Designing a minibinder against ribosomal protein uL18

A tyrosine stands on a beta strand of our target, with two more tyrosines close by in the sequence, each offering a flat ring and a hydroxyl group. The target is the large ribosomal subunit protein uL18 from Dictyoglomus turgidum, and we approach it with an 88-residue minibinder. Every structure and effect that follows is a model's prediction, and none has been checked by experiment.

Here is the target: MIIKRSRKELRRIRHLRIRKKITGTPERPRLAVYKSLRYIYAQIIDDTKGHTLVAASSLEKELRSQLKSTKNIEAAKLVGEVIAKRALEKGIKRVVFDRGGFLYHGKVKALADSARAAGLEF

And here is the starting binder: EEIPLLEVEPDAEEEIIEFFKEISGGEVEETVFELEGYKFIILRAKDSRFMILVSKDGKWYFSNLPYGIKSREDAERYARKIIEQLRQ

Predicted starting complex, target first:
Amino acid sequence: MIIKRSRKELRRIRHLRIRKKITGTPERPRLAVYKSLRYIYAQIIDDTKGHTLVAASSLEKELRSQLKSTKNIEAAKLVGEVIAKRALEKGIKRVVFDRGGFLYHGKVKALADSARAAGLEF
Amino acid sequence: EEIPLLEVEPDAEEEIIEFFKEISGGEVEETVFELEGYKFIILRAKDSRFMILVSKDGKWYFSNLPYGIKSREDAERYARKIIEQLRQ
């Protein structure tokens, strides 16, 4: 079978469309999600300054040591919990969720649900 | 303010660079240097976003930094801040 167009390129196009509608501010920064073949990433970003306020990933030594897999649902739940706790420690309670051009189900939904359960509002 | 640095395993370097390329739209300018025994890799996207990788003694860290890096002097200033933070 010949694959003529990258799934990564298609996701990126969808993400650009999302970014037209979603911008993180200091009052409500952007919780952005990315998943690779091996890892799950979350960042809380102030788009007015273009920098990351809080980050978490299943690639981190601390989180990787707690996981059997760095890319499954359980990893997504842990990343969601950790990003939310780190955000709350810095006084960030409200965010706008950016699903990164991924569908809102599975790992992405699990991450978001865990972040909400840990106290993040979005 | 404090730079959010995430400690990673040494085998993560290639994955982190690929991650930054993906979220930045593909093309990335790479600058590599050493300072005070720390190896730095600074990745710059076309939209002026940056990611910094730093390693020393087998330990690796990464972070995103905004706008500040426009010259070699800026890169060294940020690198010194990271070194100070890692030494705490």

That first tyrosine is the target's Y41, and its companions are Y34 and Y39. Each step makes one or more replacements in the binder and compares the result with the running best.

We begin with Y67Q. The binder's Y67 sits in a loop and rests against the target's K49 and G50. Under Y67Q, predicted binding to the target is worse, and the model cannot place the binder with confidence. Glycine leaves its backbone exposed, and a flat ring probably covers that surface better than a flexible amide. We keep the tyrosine.

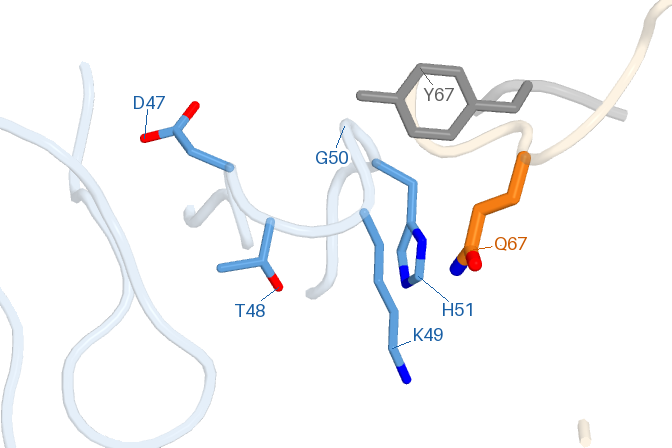
Y67Q laid onto the earlier pose near the target's K49, G50 and H51, with the old side chain gray, the new one orange and target residues blue. These views use one predicted model apiece and draw its polar contacts as dashes; the description keeps to bonds found in a majority of the models.

Next is E1H, at the binder's N-terminus, where the glutamate makes no lasting contact. For the target, the replacement is predicted to be highly favorable. The histidine lies against the target's H51, and the pose shifts. The binder's E2 gains a salt bridge to the target's K90, and its P4 settles on V54 and A55, while some contacts of the binder's V8, E9 and D11 with the target's L59 and R64 disappear. The likely gain is an anchor for a loose end of the chain. This becomes the running best.

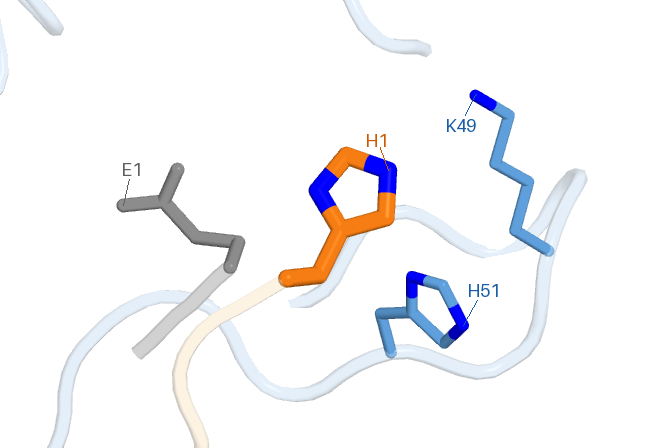
E1H beside the target's K49 and H51.

Now take L6E+E7D, in the binder's opening loop. L6 touches the target's Y41, A55, A56 and E60, while E7 holds the target's K61 through packing, a salt bridge and a hydrogen bond between backbones. The variant is predicted to bind far less strongly than the running best, and no reliable pose emerges. A new negative charge near the target's E60 could be responsible, as could the shorter reach of aspartate, but we cannot separate them. Neither is kept.

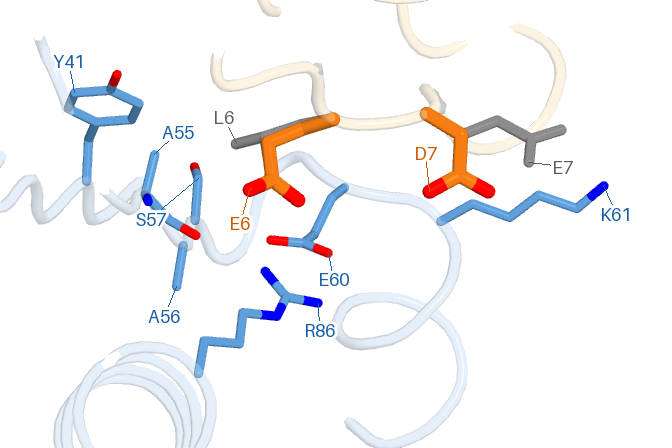
L6E+E7D laid onto the earlier pose, with the target's Y41, A55, A56, E60 and K61.

With H1I we replace the histidine that leans on the target's H51. Incorporating H1I is expected to leave affinity about the same. Isoleucine leans on H51 too, which suggests that covering this ring matters more than histidine's particular chemistry. The running best retains H1.

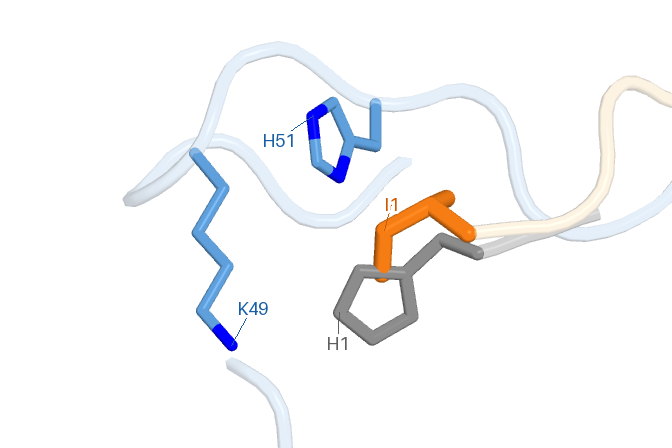
H1I next to the target's K49 and H51.

Consider E7M+V8A. The binder's E7 is paired with the target's K61, and its V8 only grazes L59, E60 and K61. Once this variant is adopted, the modelled binder holds the target far more loosely, with no dependable pose. Methionine cannot form the salt bridge, a plausible cause, though the smaller alanine may contribute. We set both aside.

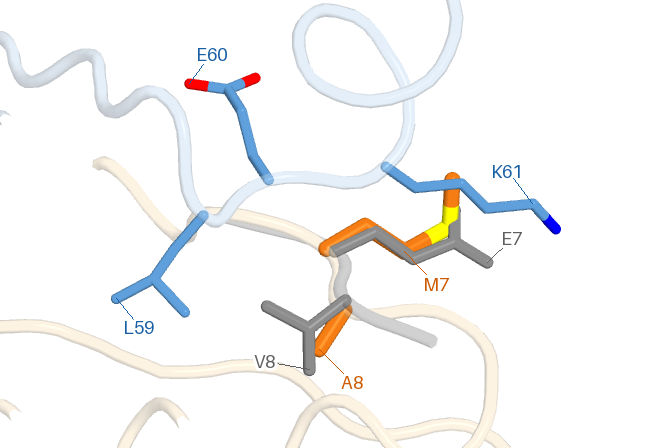
E7M+V8A laid onto the earlier pose, by the target's L59, E60 and K61.

E7Y changes that glutamate, the partner of the target's K61, on its own. Under E7Y, computed binding is much worse, and the binder's placement is uncertain. A tyrosine can lie along a lysine, but it brings no negative charge, and that charge appears to matter here. E7 stays.

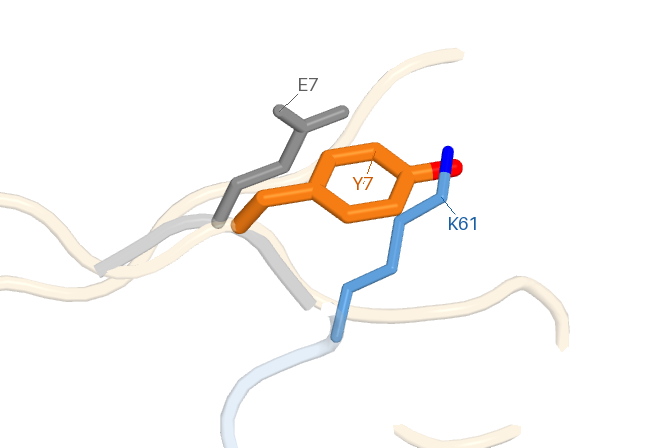
E7Y laid onto the earlier pose, beside the target's K61.

Then comes V8L, at the loop valine that brushes the target's L59, E60 and K61. The prediction is strongly unfavorable, with no trustworthy pose. Such faint contacts do not explain so large an effect, although the valine might help shape the loop. We keep it.

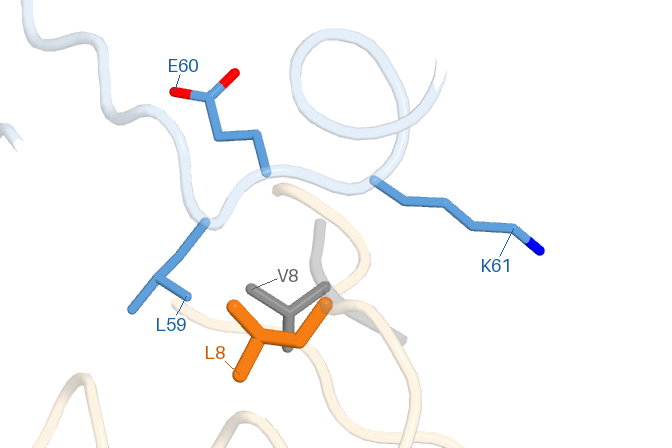
V8L with the target's L59, E60 and K61.

N64L takes us to the binder's fourth strand, where the asparagine touches the target's Y41 and has a backbone hydrogen bond with T52. This variant is predicted to bind more strongly than the running best. Leucine keeps both contacts, extends its packing to the target's Y34 and Q43, and adds a backbone hydrogen bond with Q43. Nearby, the binder's P66 meets the target's G50, while its Y67 stops packing against D47. A nonpolar side chain presumably suits the tyrosine rings better than an amide, which must give up water to be buried. N64L is carried forward.

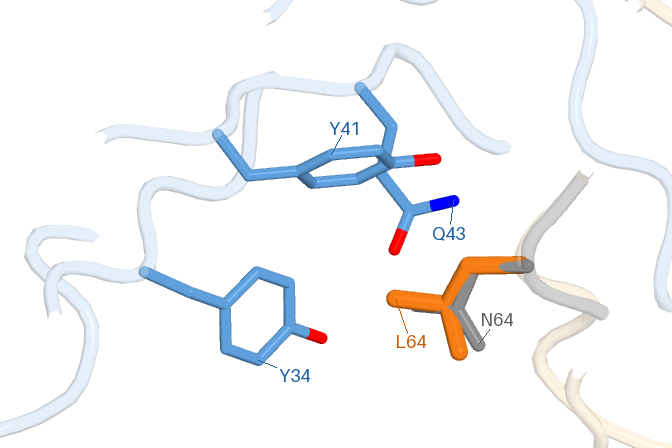
N64L among the target's Y34, Y41 and Q43.

In L6Q, the old leucine lies over the target's A55, A56 and E60. Incorporating L6Q is expected to reduce affinity sharply. Glutamine touches and hydrogen-bonds to E60 but leaves the alanines, and the pose shifts. The binder's V8 and E15 gain contacts, while H1, E2 and P4 lose theirs with the target's H51, K90 and T52, respectively. The new hydrogen bonds apparently do not repay the loosened N-terminus. L6 remains.

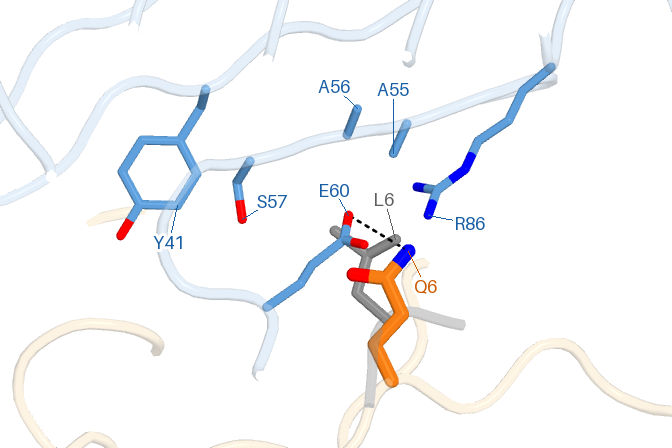
L6Q near the target's A55, A56 and E60.

We turn to E7P, where glutamate supplies the salt bridge and backbone hydrogen bond to the target's K61. With this variant adopted, the binder is predicted to bind far more loosely. Proline scarcely reaches the target's E60 and K61, and the binder's P66 loses the target's G50. Having neither a charge nor a backbone NH, proline is probably a poor substitute for both interactions. It is dropped.

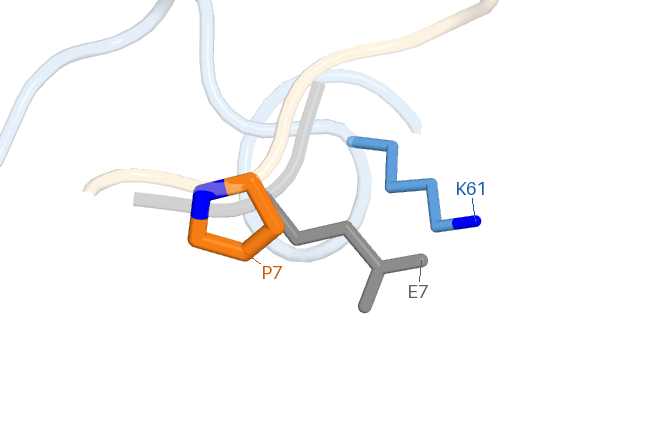
E7P alongside the target's K61.

L6H again replaces the leucine over the target's A55, A56 and E60. Under L6H, predicted binding is essentially unaffected. The histidine touches only E60, and the binder takes a different pose. Since glutamine also left the alanines and fared much worse, losing them cannot be the whole story; perhaps the other pose compensates. The running best keeps leucine.

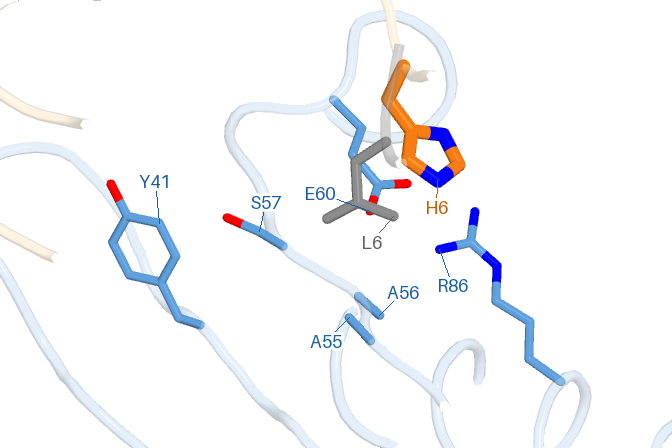
L6H by the target's A55, A56 and E60.

Now V28I+L64D. The binder's V28 is a loop residue with no regular target contact, whereas L64 packs against the target's Y34, Y41 and Q43 and makes backbone hydrogen bonds with Q43 and T52. The pair is computed to be highly unfavorable, and the model settles on no clear pose. Burying a charge against the rings is the natural suspect, though V28I is not tested alone. Neither goes forward.

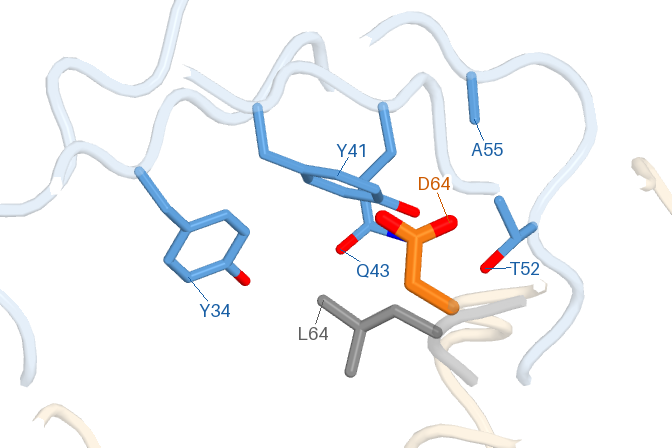
L64D laid onto the earlier pose, with the target's Y34, Y41, Q43 and T52.

With E9V we change a loop glutamate that rests against the target's K61. The variant is expected to bind much less strongly than the running best. Valine touches the target's R64 and forms a backbone hydrogen bond with L59, and the pose moves. The binder's V8, A12 and E15 gain contacts, but its E2 loses the target's K90, and P4 leaves V54 and A55. As with L6Q, releasing the N-terminal stretch may be the cost. E9 stays.

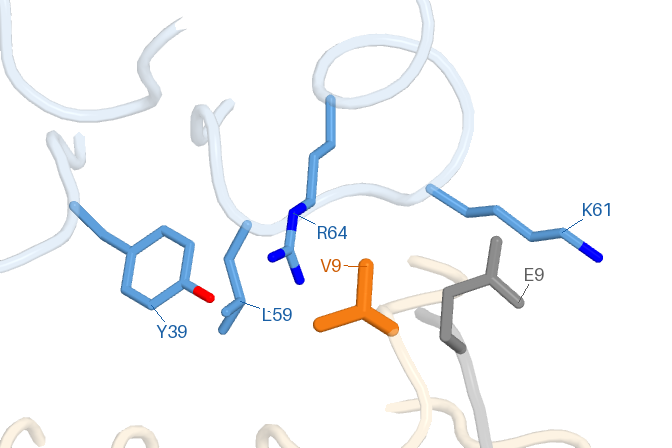
E9V near the target's L59, K61 and R64.

L64Q alters only the strand leucine that meets the target's Y34, Y41 and Q43. Incorporating it is predicted to reduce affinity greatly. Glutamine retains just the backbone hydrogen bond with the target's T52. As the pose shifts, the binder's F19 reaches the target's Y34, but its P4 loses A55, and E15 loses its bonds to Y39 and R64. Alongside asparagine and aspartate, this points to a preference for a nonpolar side chain. We keep L64.

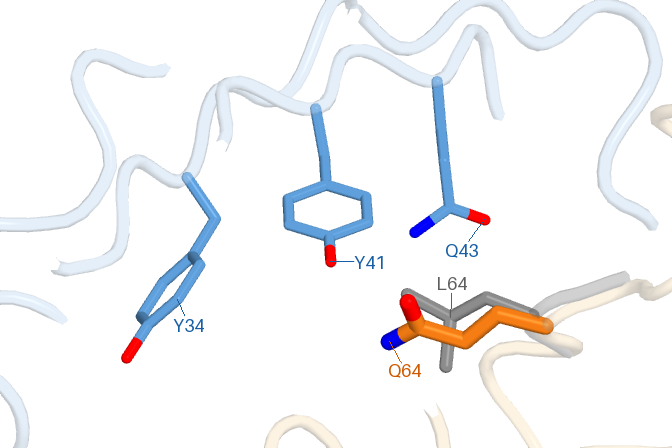
L64Q facing the target's Y34, Y41 and Q43.

Next comes F19M+M51F. F19, on the binder's first helix, sits among the target's S36, Y39, Y41 and L59; M51, on its third strand, has no sustained target contact. Once these are adopted, the modelled binder binds more loosely. Methionine touches Y39 and Y41 and has a backbone hydrogen bond with Y39, but misses S36 and L59, while F51 stays out of the interface. The ring may fill this space better, though M51F could act through the fold. Both are set aside.

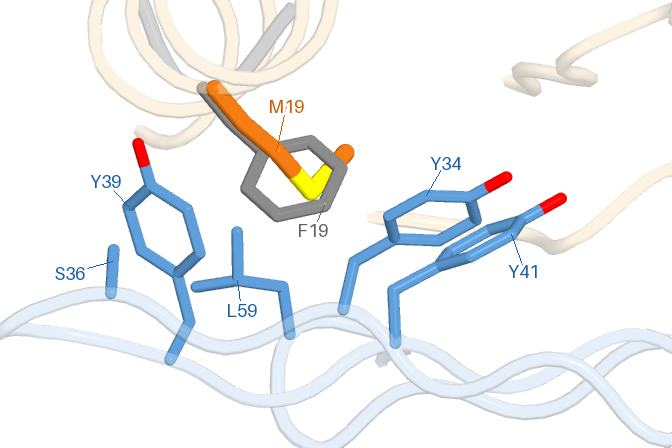
F19M amid the target's S36, Y39, Y41 and L59.

S63H+A75L changes the binder's fourth strand and second helix, at residues that have no steady hold on the target. Under this pair, predicted binding is better. The binder's H63 now lies against the target's T52, while L75 remains out of contact. Its L64 gives up packing with the target's Q43 and the backbone bond with T52, and P66 leaves G50. The histidine may add useful surface, or the leucine may steady the helix; we cannot assign the credit. Both enter the running best.

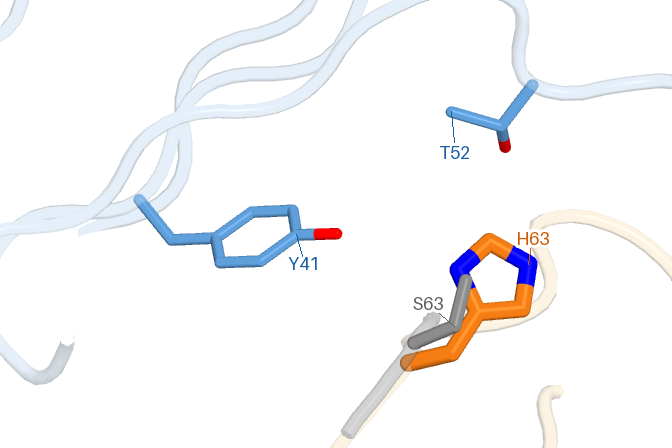
S63H with the target's Y41 and T52.

On this background we revisit F19M+M51F, with the binder's F19 still touching the target's S36, Y39, Y41 and L59, and M51 uninvolved. The prediction is again unfavorable. Methionine reaches only Y39 and L59, and F51 still makes no steady contact. Added contacts from the binder's I16 and L64 do not make up the difference. In both attempts methionine covers less than phenylalanine, a likely reason, though M51F remains entangled with it. Neither is kept.

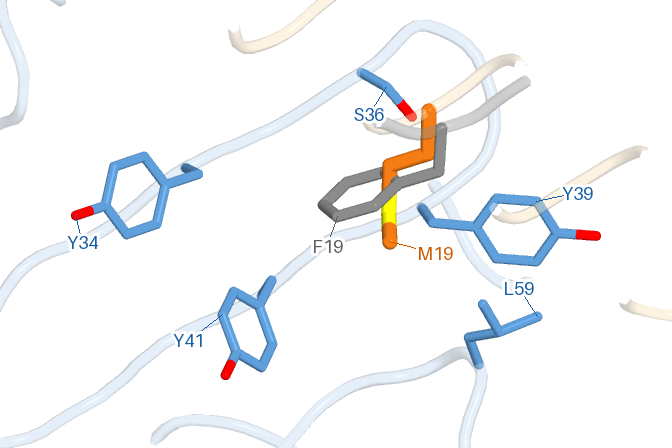
F19M against the target's Y34, S36, Y39, Y41 and L59.

We also revisit E7P, where the glutamate still grips the target's K61 by side chain and backbone. The variant is predicted to bind far less strongly than the running best. Proline touches only the target's E60, so the loss of K61 again seems the likely cause. E7 stays.

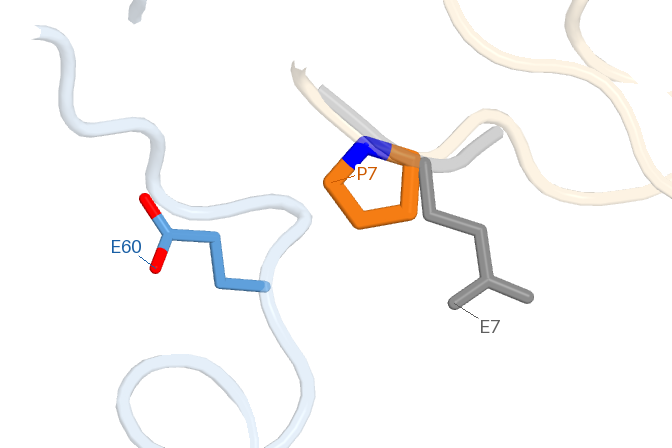
E7P by the target's E60, with the old binder laid onto the new pose.

The best design overall therefore carries E1H+S63H+N64L+A75L. It is predicted to bind far better than the starting binder, and the model is confident of its interface.

Here is its sequence: HEIPLLEVEPDAEEEIIEFFKEISGGEVEETVFELEGYKFIILRAKDSRFMILVSKDGKWYFHLLPYGIKSREDLERYARKIIEQLRQ

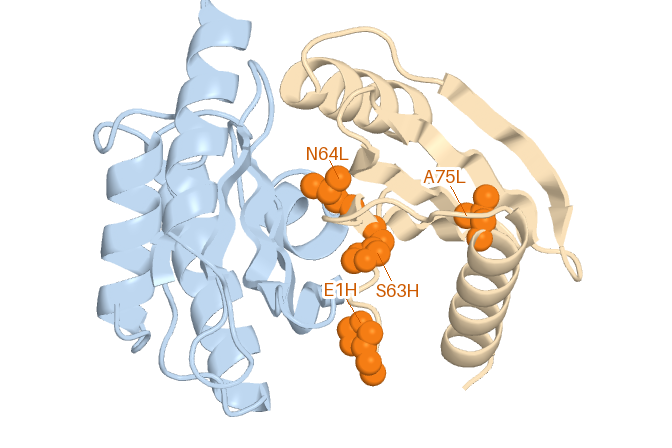
The final complex, with the target pale blue, the binder pale orange and the side chains that differ from the start as orange spheres.

So what does this target want? On its tyrosine patch of Y34, Y39 and Y41, the predictions favor nonpolar cover: leucine at binder position 64 and probably phenylalanine at 19. At its K61, they favor glutamate at binder position 7, with both charge and backbone hydrogen bond intact, flanked by L6, V8 and E9. Histidine is tolerated at 6, in a different pose. At the target's H51, they favor a binder position 1 that can pack, whether histidine or isoleucine, with E2 reaching the target's K90 and P4 lying on V54 and A55. They also favor tyrosine at binder position 67, by the target's G50, and H63 together with L75.

The predictions argue against polar or charged side chains at 64, glutamine at 6 or 67, leucine at 8, valine at 9, and tyrosine or proline at 7. They also warn against trading the N-terminal anchor for new contacts elsewhere.